# Nanobody design against a NUMOD4 domain-containing protein

A tyrosine in a loop is the landmark of this site on the NUMOD4 domain-containing protein from the Bacillus cereus group. Near it lie strands, a helix and the C-terminal tail. All structures and binding outcomes here are predictions, with no affinity measurements behind them.

Target sequence: MNEIWRDIESYEGYYQISNDRKVRSLDRKDKNGRNLKGKIKTLHDSPYSFEIVRLCKDGEAKNHKVADLFKKAFPNLPYPKHNI

Starting nanobody: QVQLQESGGGLVQPGGSLRLSCAASGSISNIDYMGWYRQAPGKQRELVAAISSGGSAKYADSVKGRFTISRDNAKNTVYLQMNSLKPEDTAVYYCTAFYLNPFLHYWGQGTQVTVSS

Structure prediction before any mutation:
């Protein structure tokens, strides 16, 4: 099965999520015009077994539940892990 | 800082019921998640139940159908109704509270639950 990547809502051009629940940053430029290389983001476990990813945009960092990002990007696919 | 205070623990016979309460106090804003862990002697701490601010709940398989978690967001209090208690439920029960932004996880002192004849 081919890996599919879709934009994360409100982070278009910055981050994508895959159908295998991976999250990546995209190649982009910072405020100073420097090239930022895209890479796979590290996911963190919460105390309640759902996964969290930290996303940064315009100098603001926020934690997101991976399951919530996944549901928005792939509404017809089941959650790969328990989400509350 | 957030302080968590459990209450409602004690000694109960098999088949009995207990209701645990845990109130959060201190520098509180909306707590994203509250829950309960337990630790029996010689065993690792395990998640028992958790509930989101929206009321979505998760349970360990060993307690499904017997335990019910609920919360009162206005009082920043979480409850664990424990029915049909078994000796295997004997443990120290810890209240927890979790914030997603920023990532913060708080623990209570624990309350002893003992299920014995």
């Amino acid at each position: 099965m081919n890996e599919i990547w879709r934009d994360i809502e409100s982070y278009e051009g910055y981050y994508q999520i895959s159908n295998d629940r991976k999250v990546r940053s995209l190649d982009r430029k910072d405020k100073n015009g420097r090239n930022l290389k895209g890479k796979i983001k590290t996911l963190h476990d919460s105390p309640y077994s759902f996964e969290i990813v930290r996303l940064c945009k315009d100098g603001e960092a926020k934690n997101h539940k991976v399951a919530d990002l996944f549901k928005k990007a792939f509404p017809n696919l089941p959650y790969p892990k328990h989400n509350i | 800082q957030v302080q968590l205070q459990e209450s409602g623990g004690g000694l109960v016979q098999p088949g009995g019921s207990l209701r645990l309460s845990c109130a959060a106090s201190g520098s509180i804003s909306n707590i994203d998640y509250m829950g309960w862990y337990r630790q029996a002697p010689g065993k690792q701490r395990e998640l028992v139940a958790a509930i989101s601010s929206g009321g979505s709940a998760k349970y360990a398989d060993s307690v499904k159908g017997r335990f019910t978690i609920s919360r009162d967001n206005a009082k920043n209090t979480v409850y664990l109704q424990m029915n049909s208690l078994k000796p295997e439920d004997t443990a120290v029960y810890y209240c927890t509270a979790f914030y997603l932004n920023p990532f913060l996880h708080y623990w209570g002192q624990g309350t002893q639950v003992t299920v014995s004849s």

Numbering is sequential along each chain and follows no antibody scheme. Initially, binder Y33, L47, A50, T96 and F98 surround that tyrosine, target Y48. CDR2 rests on target I84 in the tail, while CDR3 reaches target strand residues I52, K62 and N63. Each variant is made from and compared with the template, the best design so far. Residues belong to the binder unless marked as the target's.

1. With M34S in CDR1 and L100G and N101M in CDR3, computed binding goes down sharply. No reliable pose emerges. M34 only grazes target Y48, but glycine removes the side chain lying against target I52 and N63, and methionine lacks the amide that hydrogen-bonds to target N63. Either loss could matter.

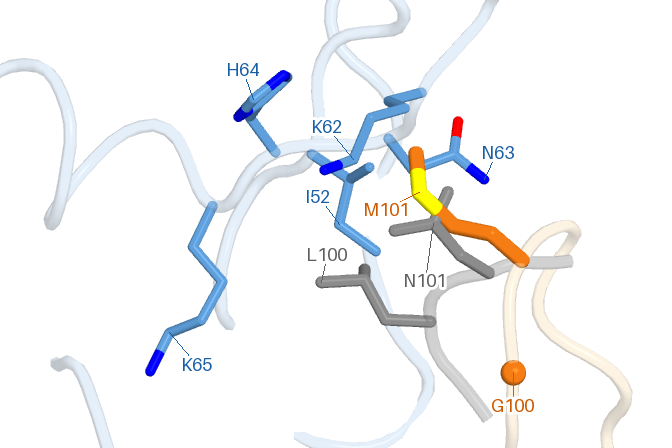
N101M and L100G on the earlier pose, with old side chains gray, new ones orange, and target I52, K62 and N63 blue. In every panel, a dashed line is a polar contact in that particular model; a bond that most other predictions lack is treated as absent in the text.

2. S56T in CDR2 and L104K in CDR3 leave computed binding about level. Position 56 loses its contact with target I84, and position 104 has no lasting partner before or after. That tail contact seems dispensable, and the template stays.

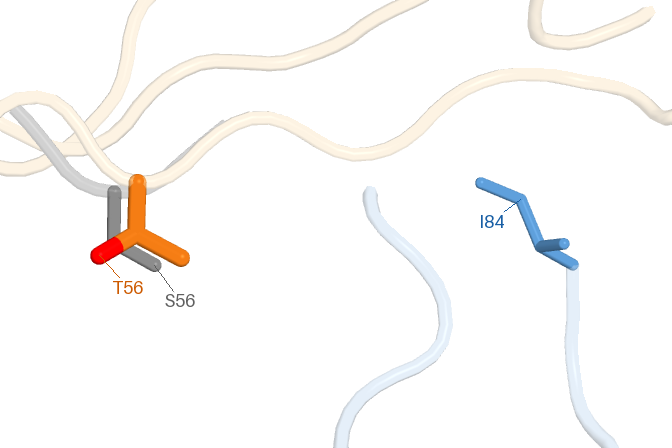
S56T beside target I84.

3. The CDR3 pair F98L and L100T sends computed binding far down. The complex cannot be modelled with confidence. In the template, F98 spreads over target S46, P47, Y48, F50 and I52, and L100 also covers target I52. Smaller side chains probably leave this largely nonpolar patch poorly filled.

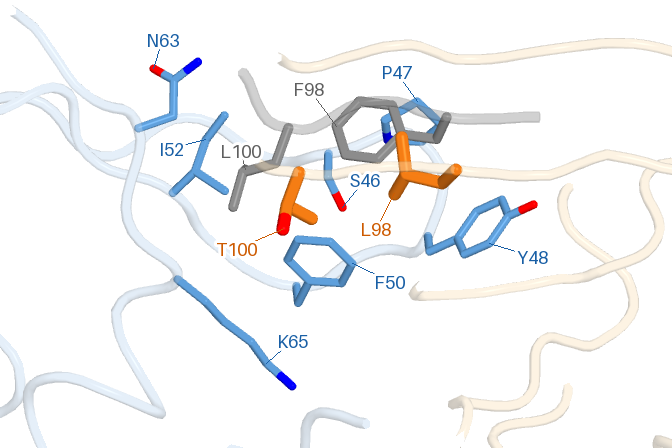
F98L and L100T with target P47, Y48, F50, I52 and N63.

4. Combining S52N in CDR2 with L100E takes computed binding down steeply. The binder finds no dependable placement. S52 merely brushes target I84, so the likelier cause is a carboxylate placed where leucine meets the hydrophobic target I52.

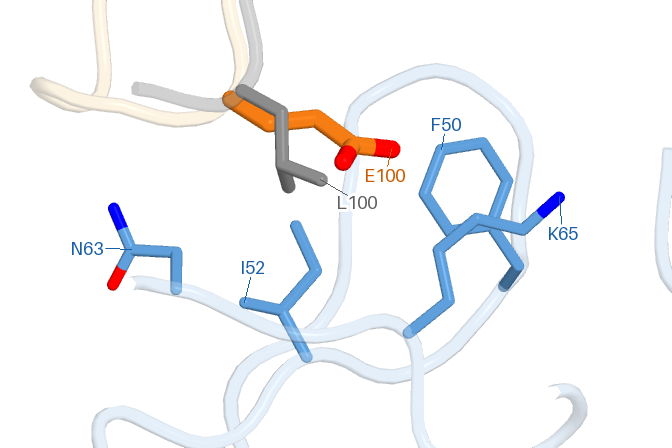
L100E on the earlier pose, near target I52, N63 and K65.

5. With A57Y in CDR2 and T96L in CDR3, computed binding is essentially unchanged. Position 57 still only skims target I84. L96 gives up threonine's hydroxyl but lies against target P47 and Y48, and the backbones of L96 and G35 hydrogen-bond to that tyrosine. The exchange appears even, and neither mutation is kept.

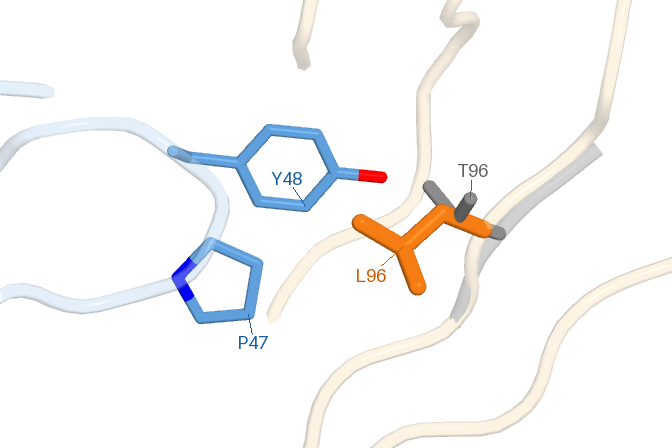
T96L beside target P47 and Y48.

6. G35A, S52T and L100I change one residue in each CDR, and computed binding goes up. The added methyl of A35 meets target Y48. T52 leaves the tail to contact target F50 and hydrogen-bond to target D68, while I100 keeps leucine's contacts and adds target H64. The pose shifts: Y33 and S56 release target I84, and target K65 trades its hydrogen bond with Y33 for a salt bridge with D32. These modest changes in shape may seat the binder better against the helix, though none can be credited alone. This variant becomes the template.

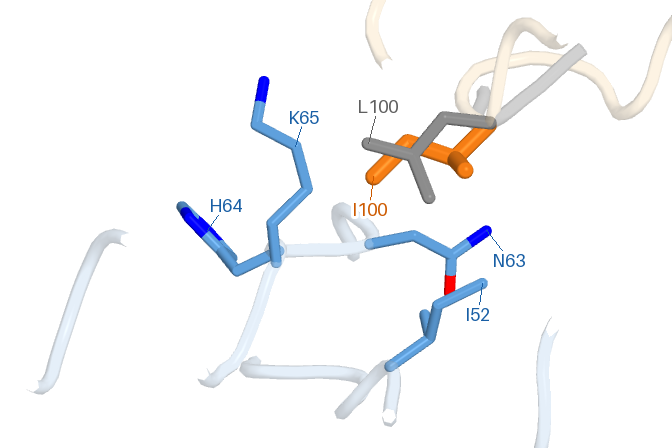
L100I among target I52, N63, H64 and K65.

7. After G54S and S56R in CDR2, computed binding goes down heavily. No trustworthy pose remains. The template's G54 backbone hydrogen-bonds to target D68 and K71, with S56 close to the same helix. Added bulk may crowd this turn, and arginine may be repelled by target K71.

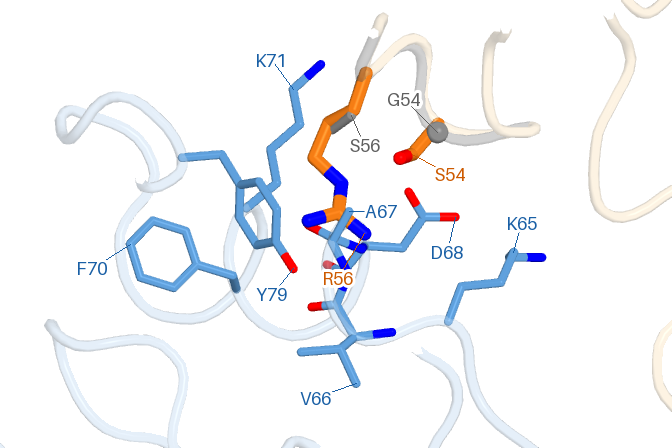
S56R and G54S on the earlier pose, near target A67, D68 and K71.

8. F98I with the reversion I100L brings computed binding a long way down. I98 still touches target P47 and Y48, but L100 loses target I52 and H64, and framework Y37 loses its hydrogen bond to the backbone of target P47. Both replacements are hydrophobic, which suggests that shape matters here.

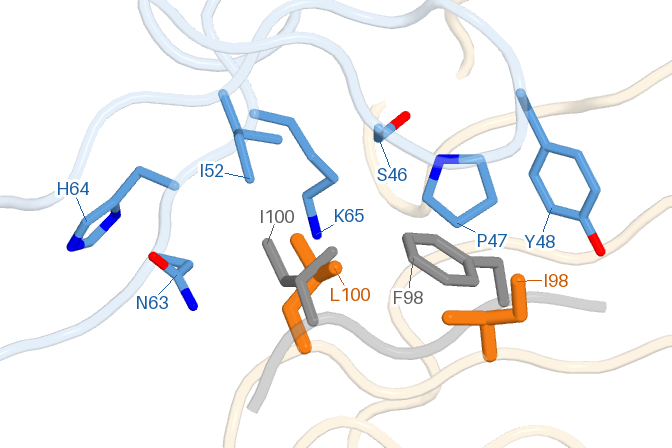
I100L and F98I with target P47, Y48, I52 and H64.

9. For A35G, K58Y in CDR2 and N101D, computed binding goes down sharply. G35 hardly reaches target Y48, and Y58 loses lysine's contact with target F50 and its hydrogen bond to the backbone of target S49. The pose moves, separating D32 from target K65. A new salt bridge from D101 to target R54 evidently cannot compensate.

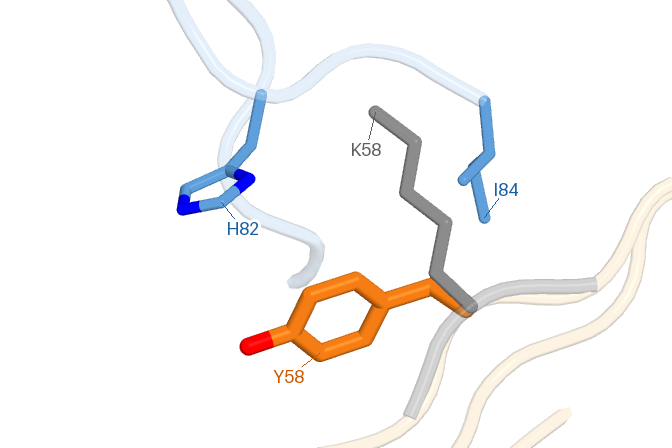
K58Y near target H82 and I84, with the old binder laid onto the new pose.

10. When G55R in CDR2 accompanies F98I, computed binding goes down. R55 only grazes the target helix. I98 retains target P47 and Y48, but H105 loses both, including its hydrogen bond to the tyrosine. The F98 ring may help position this part of CDR3.

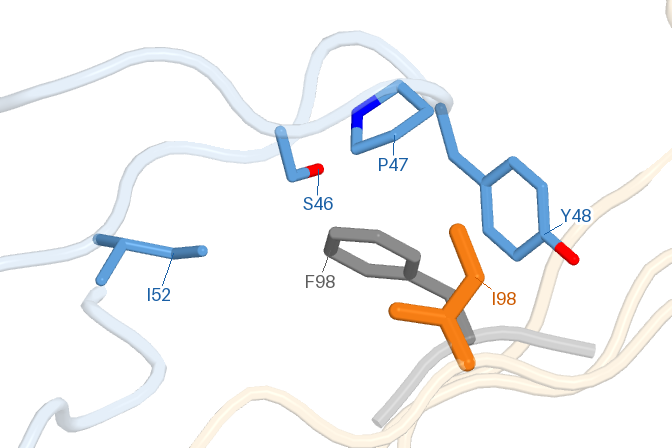
F98I with target S46, P47, Y48 and I52.

11. Y33W in CDR1, together with S53L and K58R in CDR2, drives computed binding far down. W33 misses target Y48, L53 cannot make serine's hydrogen bond to target K65, and R58 keeps the charge but loses the bond to the backbone of target S49. G54 also loses its bond to target D68. The larger residues seem to disturb a closely fitted polar network.

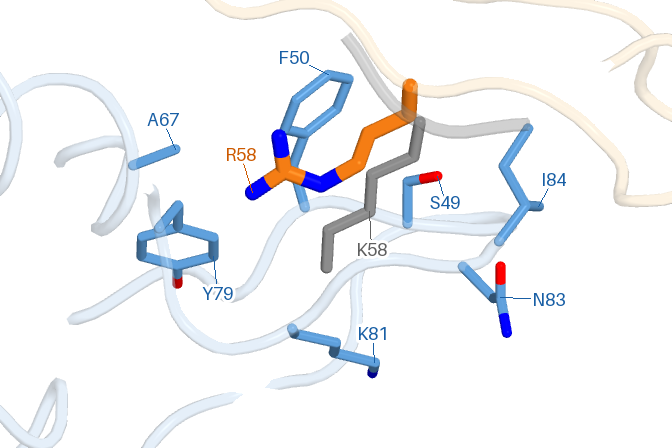
K58R near target S49, F50 and I84.

12. With K58S and I100L, computed binding goes down by a wide margin. L100 keeps isoleucine's partners this time, whereas the short S58 reaches neither target S49 nor target F50. The pose shifts and the salt bridge from D32 to target K65 breaks, suggesting that lysine's reach helps orient the binder.

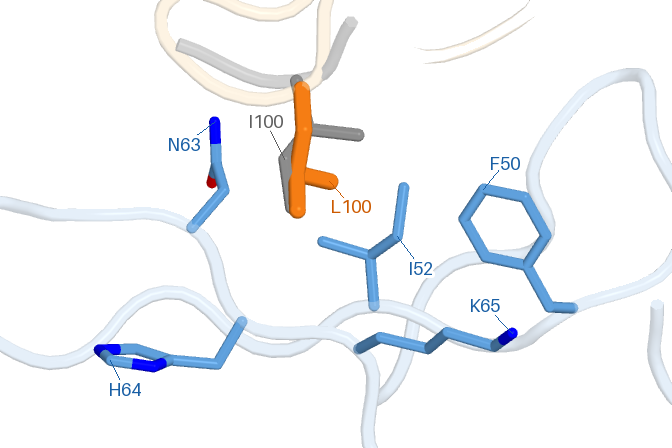
I100L with target I52, N63 and H64.

13. I100N and H105F in CDR3 take computed binding steeply down. The binder's placement becomes uncertain. Asparagine would put a polar amide against target I52, and phenylalanine cannot reproduce histidine's hydrogen bond to target Y48. Both plausibly contribute.

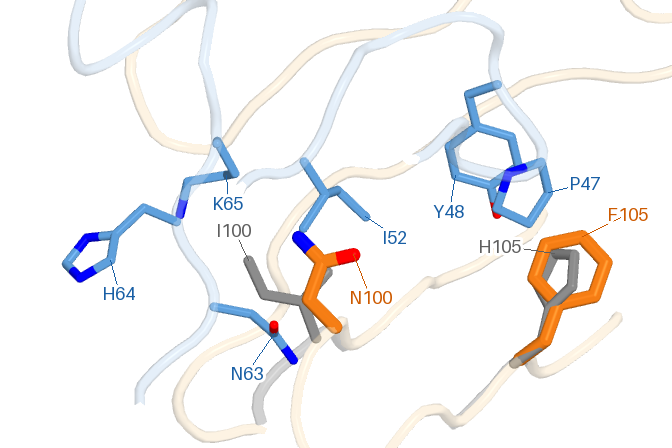
H105F and I100N on the earlier pose, near target P47, Y48, I52 and N63.

14. Pairing Y33F with Y59W in CDR2 moves computed binding up. Without the hydroxyl, F33 still lies against target S46, Y48, F50 and K65, though no longer target I52. Position 59 stays peripheral, brushing target N83 instead of target I84. K58 gains packing with target S49 and I100 with target K65, while A50 loses target F50. A plain aromatic ring may settle better here, but the contacts do not clearly explain the gain. Both mutations enter the template.

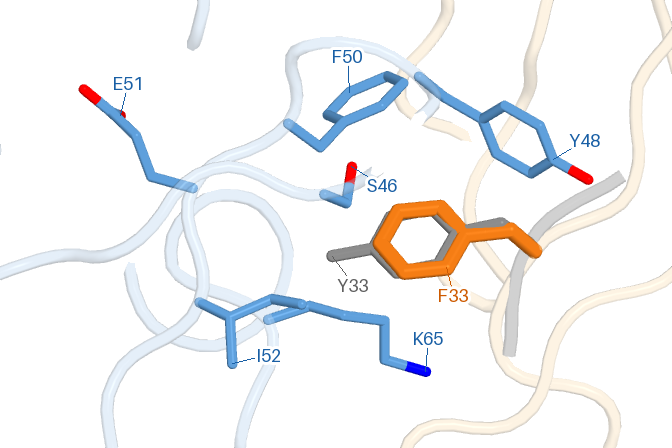
Y33F among target S46, Y48, F50, I52 and K65.

15. With F33Y, T52G and the CDR3 mutation F103M, computed binding goes down. M103 preserves the contact with target I52, but G52 loses target F50 and D68. In a shifted pose, Y33 hydrogen-bonds to target K65 and the backbone of target I84, while D32 and S53 lose their bonds to that lysine. The arrangement resembles the starting one.

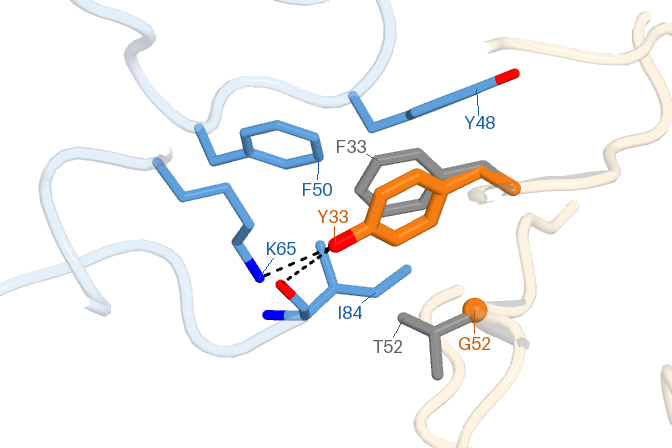
F33Y and T52G near target Y48, F50, K65 and I84, with the old binder laid onto the new pose.

16. F98M, I100N and N101I, all in CDR3, send computed binding down drastically. No convincing complex forms. The mutations remove the ring beside target P47 and Y48, make a hydrophobic contact polar, and delete the amide that bonds to the backbone of target N63. The loop probably no longer matches the surface beneath it.

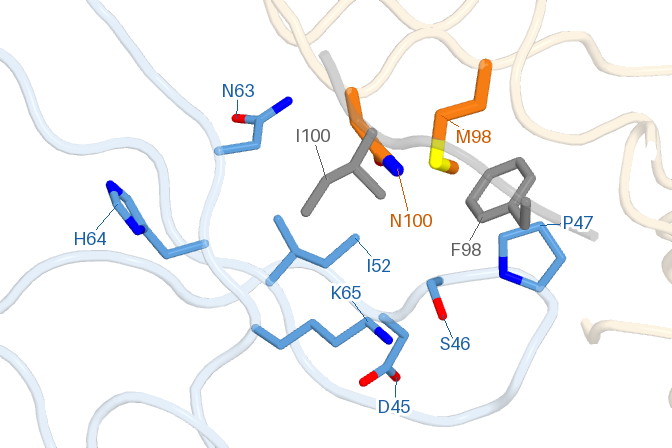
I100N and F98M with target P47, I52, N63 and H64.

17. Under F33Y, T52S and N101D, computed binding goes down. D101 keeps asparagine's contacts, but S52 lets go of target F50 and D68 despite having a hydroxyl. The pose again shifts toward target I84, and D32 and S53 lose their bonds to target K65. Threonine's methyl may help anchor CDR2, although position 33 changes too.

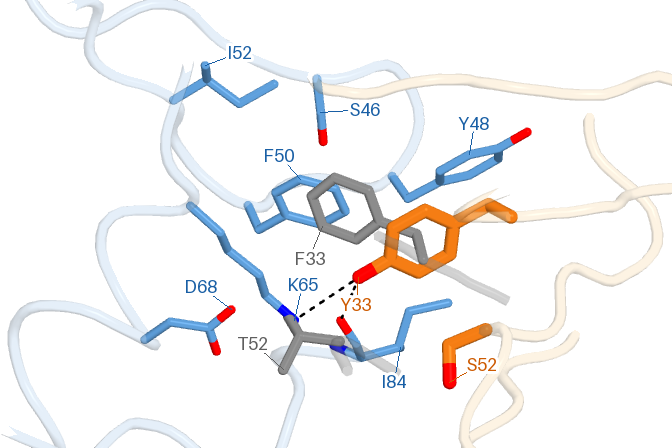
F33Y and T52S with target F50, K65, D68 and I84.

18. Combining F33Y, K58Y and H105E pushes computed binding far down. With T52 present, Y33 keeps phenylalanine's partners. Y58 touches target S49 and F50 but lacks lysine's bond to the target backbone, E105 disengages from target Y48, and S56 replaces S53 in bonding to target D68. The losses at positions 58 and 105 are the likelier causes.

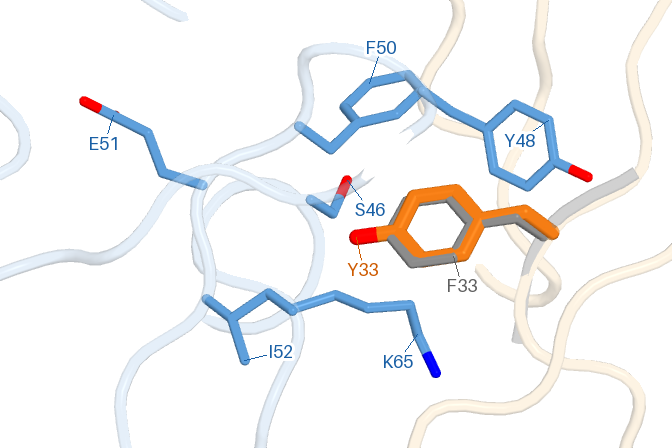
F33Y beside target S46, Y48, F50 and K65.

19. With A35V, T52I and G54L, computed binding goes down sharply. The model yields no reliable pose. Valine may crowd target Y48, isoleucine lacks the hydroxyl that bonds to target D68, and leucine may distort the glycine turn against target D68 and K71.

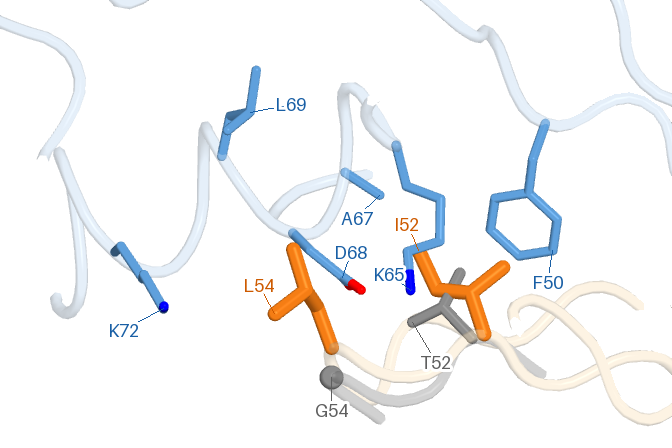
T52I and G54L on the earlier pose, near target F50, K65 and D68.

The best design overall is variant 14, carrying Y33F, G35A, S52T, Y59W and L100I. Its computed binding is far above that of the starting nanobody.

Final sequence: QVQLQESGGGLVQPGGSLRLSCAASGSISNIDFMAWYRQAPGKQRELVAAITSGGSAKWADSVKGRFTISRDNAKNTVYLQMNSLKPEDTAVYYCTAFYINPFLHYWGQGTQVTVSS

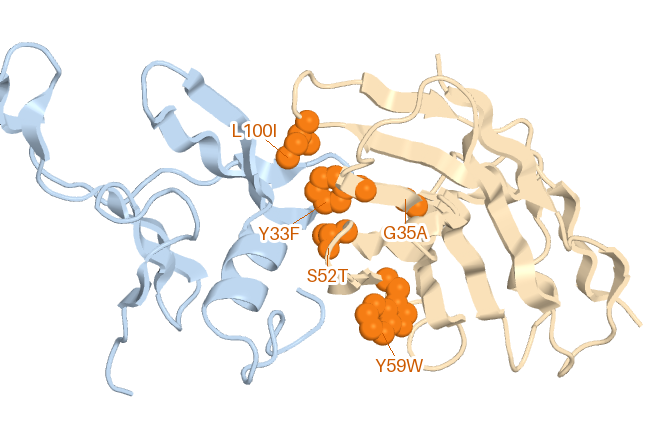
The final complex, with the target pale blue, the binder pale orange and side chains that differ from the start as orange spheres.

The predictions favor a binder that encloses target Y48 while holding the nearby strands and helix. Because mutations come in groups, individual preferences are inferences. Around the tyrosine, they point to aromatic F33 and F98, a small A35, support from Y37, L47 and A50, and a hydrogen bond from H105. The target strands suit a branched, hydrophobic I100 on target I52, a polar N101 at target N63, and K58 reaching the backbone of target S49. Toward the helix, the favored residues are compact T52, S53 and G54, hydrogen-bonding among target K65, D68 and K71, with acidic D32 pairing with target K65.

Predicted binding is lower in variants that add bulk at positions 53 to 55, remove the ring at 98, put glycine or a polar residue at 100, or replace K58 or H105. It is also lower whenever the pose gives up the salt bridge to target K65, even with added contact to the target's tail.